# Fitting an antibody to an exposed hydrophobic face of acyl carrier protein

This site on bacterial acyl carrier protein poses a problem of mixed chemistry. Aliphatic and aromatic side chains lie across its helices and loops, interspersed with hydroxyl, amide and acidic groups. A binder has to cover the nonpolar surface without leaving those polar neighbors cut off from water or a bonding partner.

Target sequence: MKDIIKQTYMEVLEQTGAELLVPDLENDVILLESGLDSLGFAILVATLDEKLGFDPFTMMDRPFYPSTFGEFVDIYEKMNPNK

Starting antibody Fv: VH: EVQLVESGGGLVQPGGSLRLSCAASGFTLNFRVMNWVRQAPGKGLEWVGEIIAVFKLVTTHYAESVKGRFTISRDDSKNSLYLQMNSLKTEDTAVYYCARLLPGLKDKKIHFNGFDPWGQGTTVTVSS VL: DIVMTQTPLSLSVTPGQPASISCKSSQSPPNKNLAGYLNWVLQKPGQSPQRLIYEDSKRSSGVPDRFSGSGSGTDFTLKISRVEAEDVGVYYCMQRVELPTFGQGTKLEIK

H: and L: mark the antibody's heavy and light chains, and unprefixed residues belong to the target. Numbering runs sequentially along each chain, without an antibody numbering scheme. All structures and outcomes come from comparing computed complexes, and none is measured.

The starting design, the first lead, meets the target through its heavy chain. CDR-H1 lies against F41, V45 and F57, CDR-H2 spans S38 and the loops bearing L32 and Y65, and CDR-H3 reaches Q15, I43 and A46.

## I to Y at position H:110, F to Y at H:112

What this variant does to predicted binding, relative to the starting design, is reduce it. In CDR-H3, H:I110 rests on A46 and T47 and makes a backbone hydrogen bond to Q15. Tyrosine loses that bond and lies against Q15, L39 and I43 instead. H:F112 covers L39, A42 and I43, whereas H:Y112 only grazes L39. The added bulk and hydroxyls may fit this nonpolar helix face poorly. Neither swap is kept.

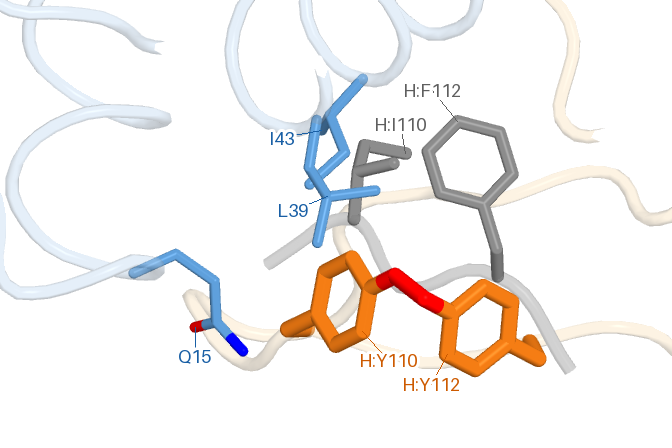
I to Y at H:110 and F to Y at H:112 near Q15, L39 and I43, with the old binder overlaid on the new pose, old side chains gray, new ones orange and target residues blue. Only one of the repeated predictions is pictured each time, with dashes for its possible hydrogen bonds; some don't hold up in repeat predictions, and the text doesn't count them.

## F to V at position H:31, I to F at H:52, V to M at H:54

Applied to the current lead, these swaps strongly disfavor modelled binding and are dropped. H:F31 in CDR-H1 spans F41, A42, V45 and F57, but valine reaches only F57. In CDR-H2, the larger H:F52 finds no partners beyond S38 and L39, and H:M54 keeps S38 and F41 while losing A42. Uncovering the hydrophobic patch is a plausible cost, though H:I110 also loses its bond to Q15.

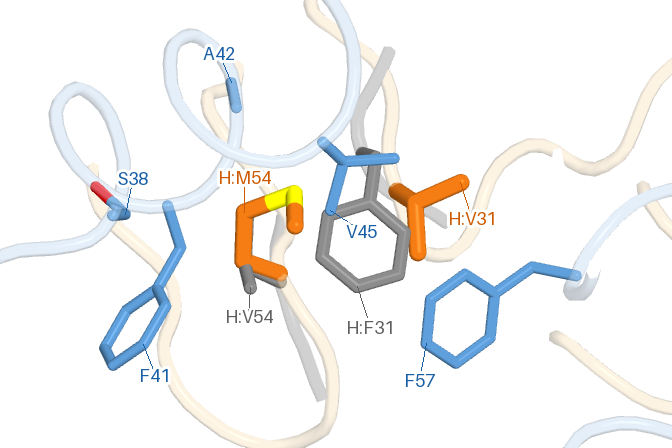
V to M at H:54 and F to V at H:31, with S38, F41, A42, V45 and F57.

## V to Q at position H:54, L to V at H:57

Following these CDR-H2 swaps, predicted binding is sharply reduced, so the lead stands. H:V54 normally touches S38, F41 and A42, and H:L57 touches L32, D37, S38 and F41. The variant cannot be placed reliably on the target, leaving its contacts unknown. A polar amide and a shortened neighbor may cover F41 poorly.

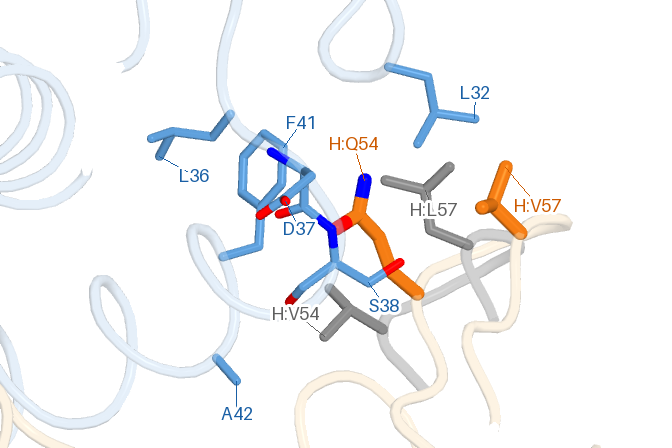
V to Q at H:54 and L to V at H:57, with L32, D37, S38, F41 and A42.

## F to L at position H:55, G to L at H:104, D to T at L:56

Per the model, binding moves upward, and this variant becomes the current lead. In CDR-H2, H:L55 retains L32, Y65 and P66 but gives up the ring's contacts with L31, F57 and F72. Neither H:104 in CDR-H3 nor L:56 in CDR-L2 steadily touches the target before or after, although H:L105 gains E50. Replacing a flexible glycine might steady CDR-H3, but the contacts do not clearly explain the gain.

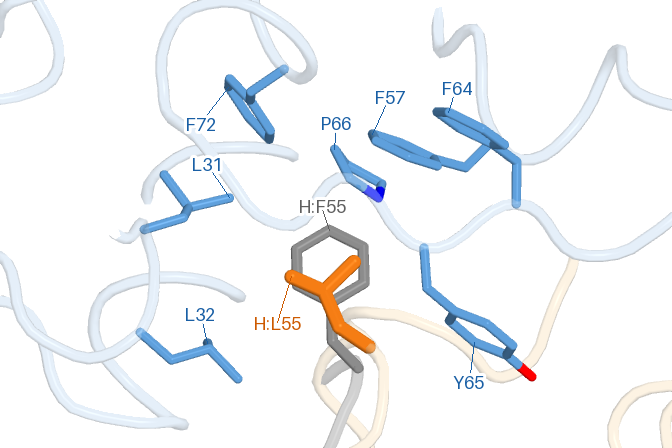
F to L at H:55, with L31, L32, F57, Y65, P66 and F72.

## F to T at position H:31, K to R at H:109

My read on this pair is a probable loss in predicted affinity, and it is not kept. H:T31 holds V45 and F57 but loses F41 and A42. In CDR-H3, H:R109 keeps lysine's contact with Q15 and adds a salt bridge to E14. That charge pair apparently cannot offset putting a small polar residue on the hydrophobic patch.

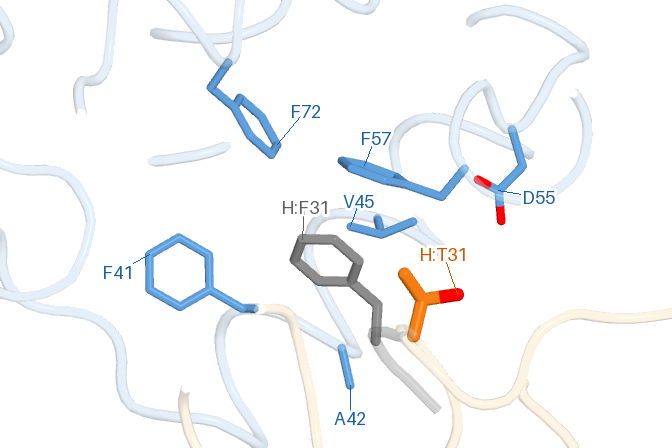
F to T at H:31, with F41, A42, V45 and F57.

## K to L at position H:109, T to S at L:56

The effect of this variant is to reduce computed binding, leaving the lead unchanged. H:L109 extends beyond Q15 to E11, V12 and T47, while L:56 still has no steady contact. Meanwhile, the backbone hydrogen bond of H:I110 switches from Q15 to T47, and H:P103 leaves A46. Leucine may gain its wider contact by pulling CDR-H3 into a less favorable arrangement.

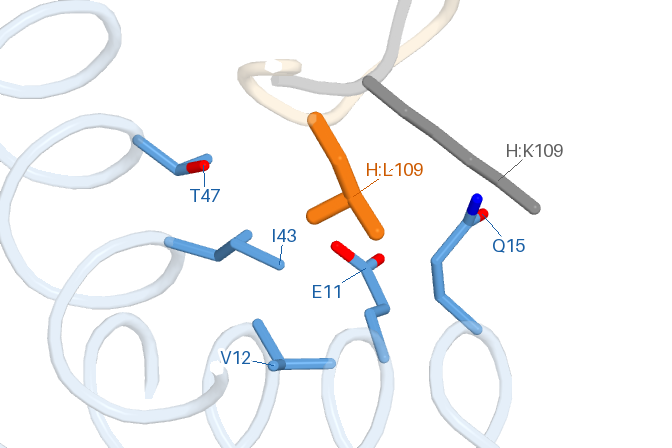
K to L at H:109, with E11, V12, Q15 and T47.

## G to D at position L:36, T to S at L:56

Applied to the current lead, this pair is predicted to be about binding-neutral and is not carried forward. These CDR-L1 and CDR-L2 positions make no lasting target contact in either form. The result suggests, without isolating it, that leucine at H:109 is the costlier swap in the preceding variant.

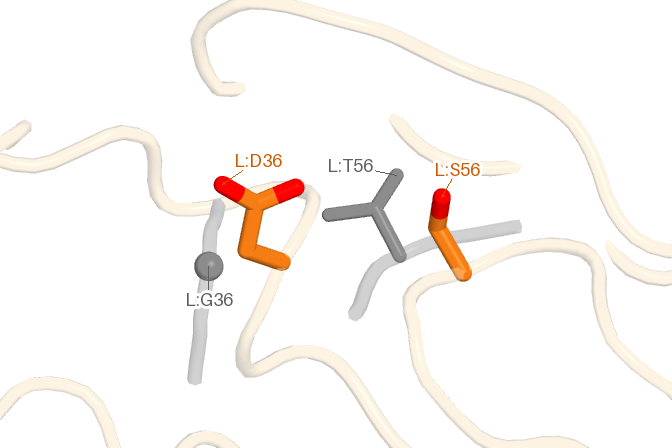
G to D at L:36 and T to S at L:56, with no target residue near enough to draw.

## F to A at position H:31, L to I at H:55

Modelled binding moves downward, and the lead stays. H:I55 keeps leucine's partners, L32, Y65 and P66, but H:A31 retains only V45. A methyl group probably cannot replace the ring's coverage of F41, A42 and F57, though isoleucine's different branching could also contribute.

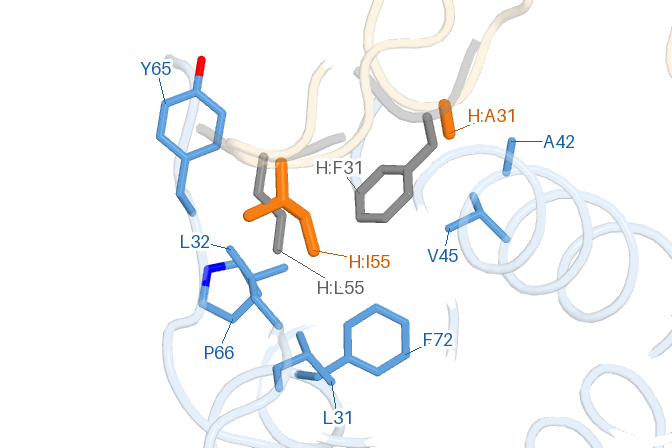
L to I at H:55 and F to A at H:31, with L32, A42, V45, Y65 and P66.

## L to F at position H:55, K to P at H:56, G to D at L:36

I read this variant as a probable loss in computed affinity, so it is set aside. The restored H:F55 touches Y65 and P66 but not L32. Its CDR-H2 neighbor H:56 trades Y65 for L32 on becoming proline, and framework H:D76 loses P63. Proline's constrained backbone may reshape the loop, so this is no clean test of phenylalanine against leucine.

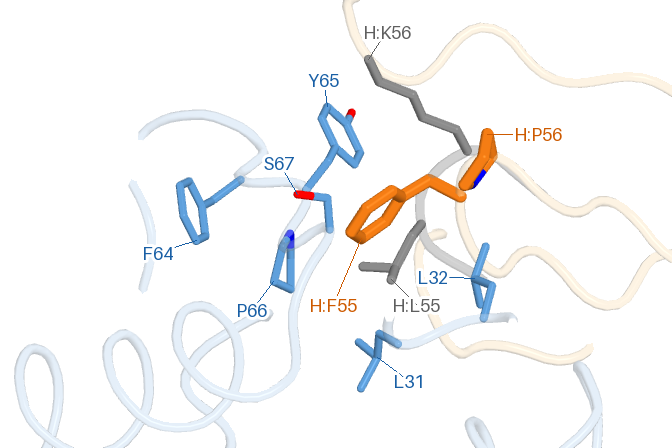
L to F at H:55 and K to P at H:56, with L32, Y65 and P66.

## K to S at position H:109, L to V at L:38

Following these swaps, predicted binding is enhanced, and both enter the current lead. Serine only brushes Q15, where lysine rests against it, and L:38 in CDR-L1 has no steady target contact either way. CDR-H3 rearranges: H:L102 and H:L104 gain A46, and H:P103 moves from A46 to I43, while H:L105 loses E50 and H:I110 loses its bond to Q15. Either smaller side chain might let the loop settle onto the nonpolar helix face.

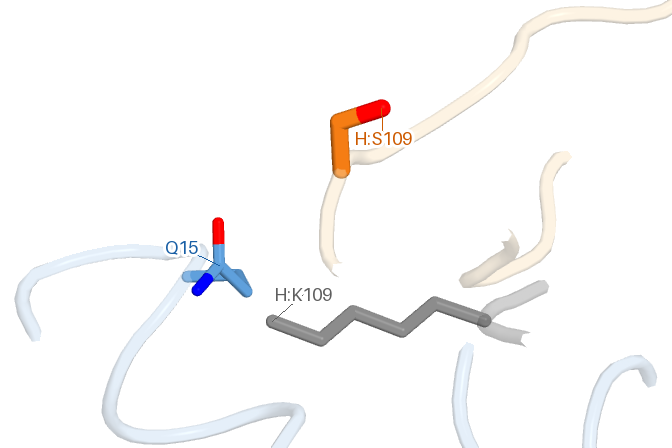
K to S at H:109 beside Q15, with the old binder overlaid on the new pose.

## K to P at position H:56, K to G at H:108

What this variant does to expected binding is reduce it, and the lead is retained. H:P56 again exchanges Y65 for L32. In CDR-H3, H:G108 forms a backbone hydrogen bond to Q15, which lysine scarcely reaches. Proline's presence in another losing variant suggests that it suits CDR-H2 poorly, though glycine's flexibility could carry its own cost.

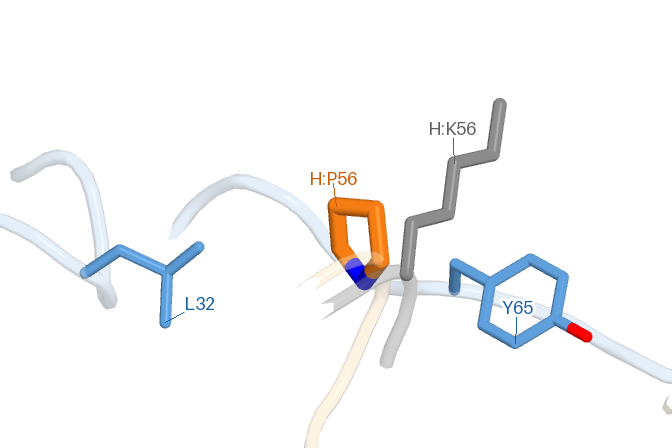
K to P at H:56, with L32 and Y65.

## L to N at position H:105, K to L at H:106

Applied to the current lead, these CDR-H3 swaps disfavor predicted binding and are discarded. H:L105 lies against E11, Q15 and T47 and makes a backbone hydrogen bond to T47. Asparagine preserves only the bond. H:L106 skims E50, where lysine has no steady contact. Even polar target residues offer carbon surfaces, and leucine at H:105 probably covers them better than a polar amide does.

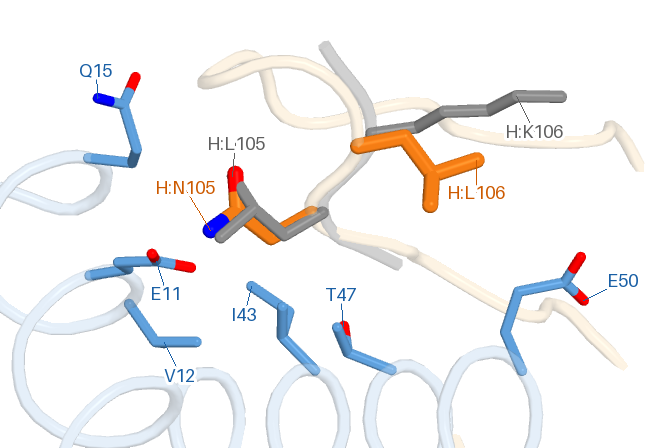
L to N at H:105 and K to L at H:106, with E11, Q15, T47 and E50.

## F to L at position H:31, I to L at H:52

Per the model, binding moves steeply downward, so neither swap survives. In the current lead, H:F31 contacts F41, V45, F57 and F72, and leucine loses the aromatic partners F41 and F72. H:L52 keeps S38 and L39. Hydrophobicity alone seems insufficient at H:31. However, the alanine and threonine variants there suffer less, against an earlier lead, so altered shape at H:52 may also matter.

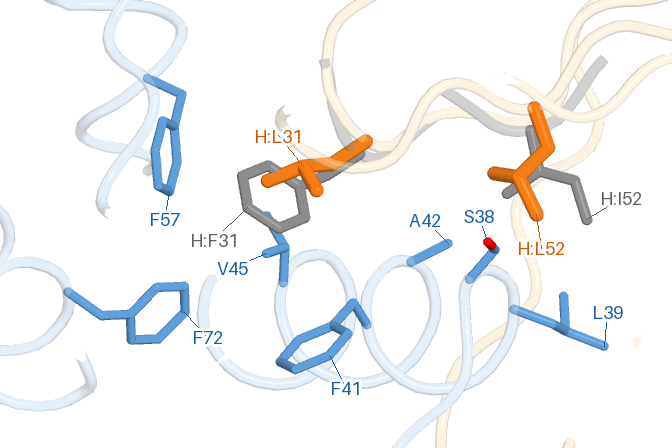
F to L at H:31 and I to L at H:52, with S38, L39, F41, V45, F57 and F72.

## R to H at position H:32, L to H at H:55

My read on the histidine pair is a likely loss in modelled affinity, and the lead holds. In CDR-H1, the salt bridge from H:R32 to D55 dwindles to a glancing contact. H:H55 keeps L32 and Y65 but loses P66. Histidine is shorter than arginine, mostly uncharged and more polar than leucine, so it may serve neither role well.

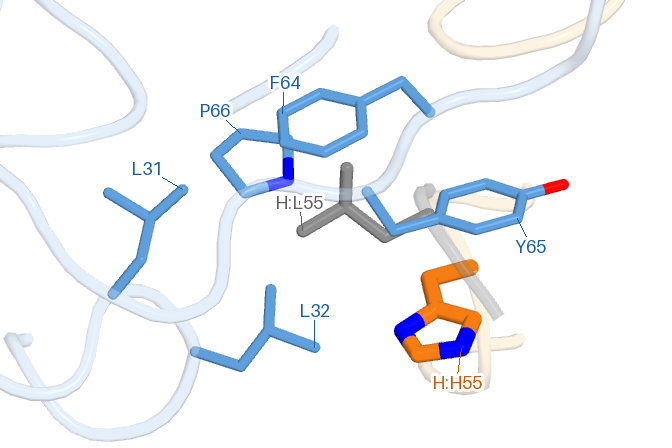
L to H at H:55, with L32, Y65 and P66.

## K to D at position H:56, P to V at H:103

What this variant does to predicted binding is improve it, making it the current lead. H:D56 still touches Y65, and H:V103 in CDR-H3 still touches I43. Nearby, H:L57 gains S38 and H:L104 gains E50, while H:L102 leaves A46. Removing proline may let CDR-H3 relax, but the contacts do not reveal which swap helps.

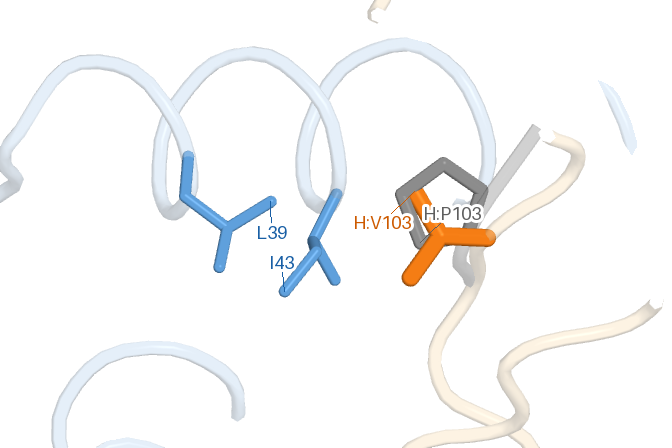
P to V at H:103, with L39 and I43.

## The resulting design and what the target wants

This last lead is the best overall and is predicted to bind far better than the start, with a confidently modelled interface. It carries H:L55, H:D56, H:V103, H:L104, H:S109, L:V38 and L:T56.

Final sequence: VH: EVQLVESGGGLVQPGGSLRLSCAASGFTLNFRVMNWVRQAPGKGLEWVGEIIAVLDLVTTHYAESVKGRFTISRDDSKNSLYLQMNSLKTEDTAVYYCARLLVLLKDKSIHFNGFDPWGQGTTVTVSS VL: DIVMTQTPLSLSVTPGQPASISCKSSQSPPNKNLAGYVNWVLQKPGQSPQRLIYETSKRSSGVPDRFSGSGSGTDFTLKISRVEAEDVGVYYCMQRVELPTFGQGTKLEIK

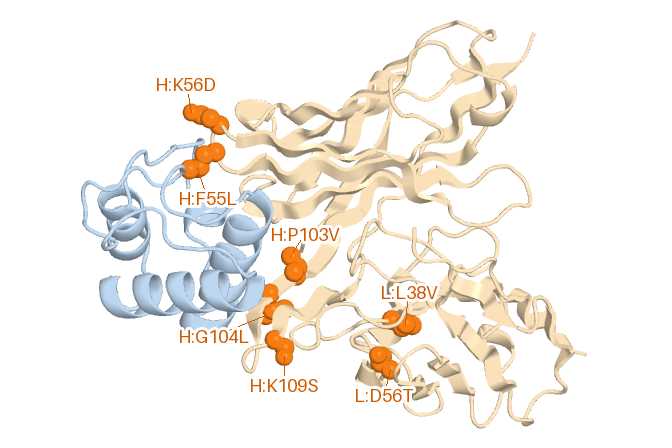
The whole final complex, with the target pale blue, the binder pale orange and side chains that differ from the start as orange spheres.

The predictions favor a hydrophobic heavy-chain surface built around an aromatic H:F31 against F41, V45, F57 and F72. In CDR-H2, they favor aliphatic H:I52, H:V54 and H:L57 around S38, with H:L55 against L32, Y65 and P66. In CDR-H3, H:V103, H:L104, H:L105 and H:I110 cover the helical surface around Q15, I43, A46 and T47. Polar contacts complete the interface: H:R32 pairs with D55, H:T59 bonds to S38, and framework H:R74 and H:D76 bond to Y65.

The predictions disfavor variants that shrink H:31, reshape H:52, put proline at H:56 or tyrosines at H:110 and H:112, remove the charge at H:32, or make H:54, H:55 or H:105 polar. At H:109, the variant with small serine fares better than those with arginine or leucine, despite their added contacts. Every swap comes paired with others, so these preferences remain inferences, but together they favor closely fitted nonpolar side chains with the surrounding polar partners preserved.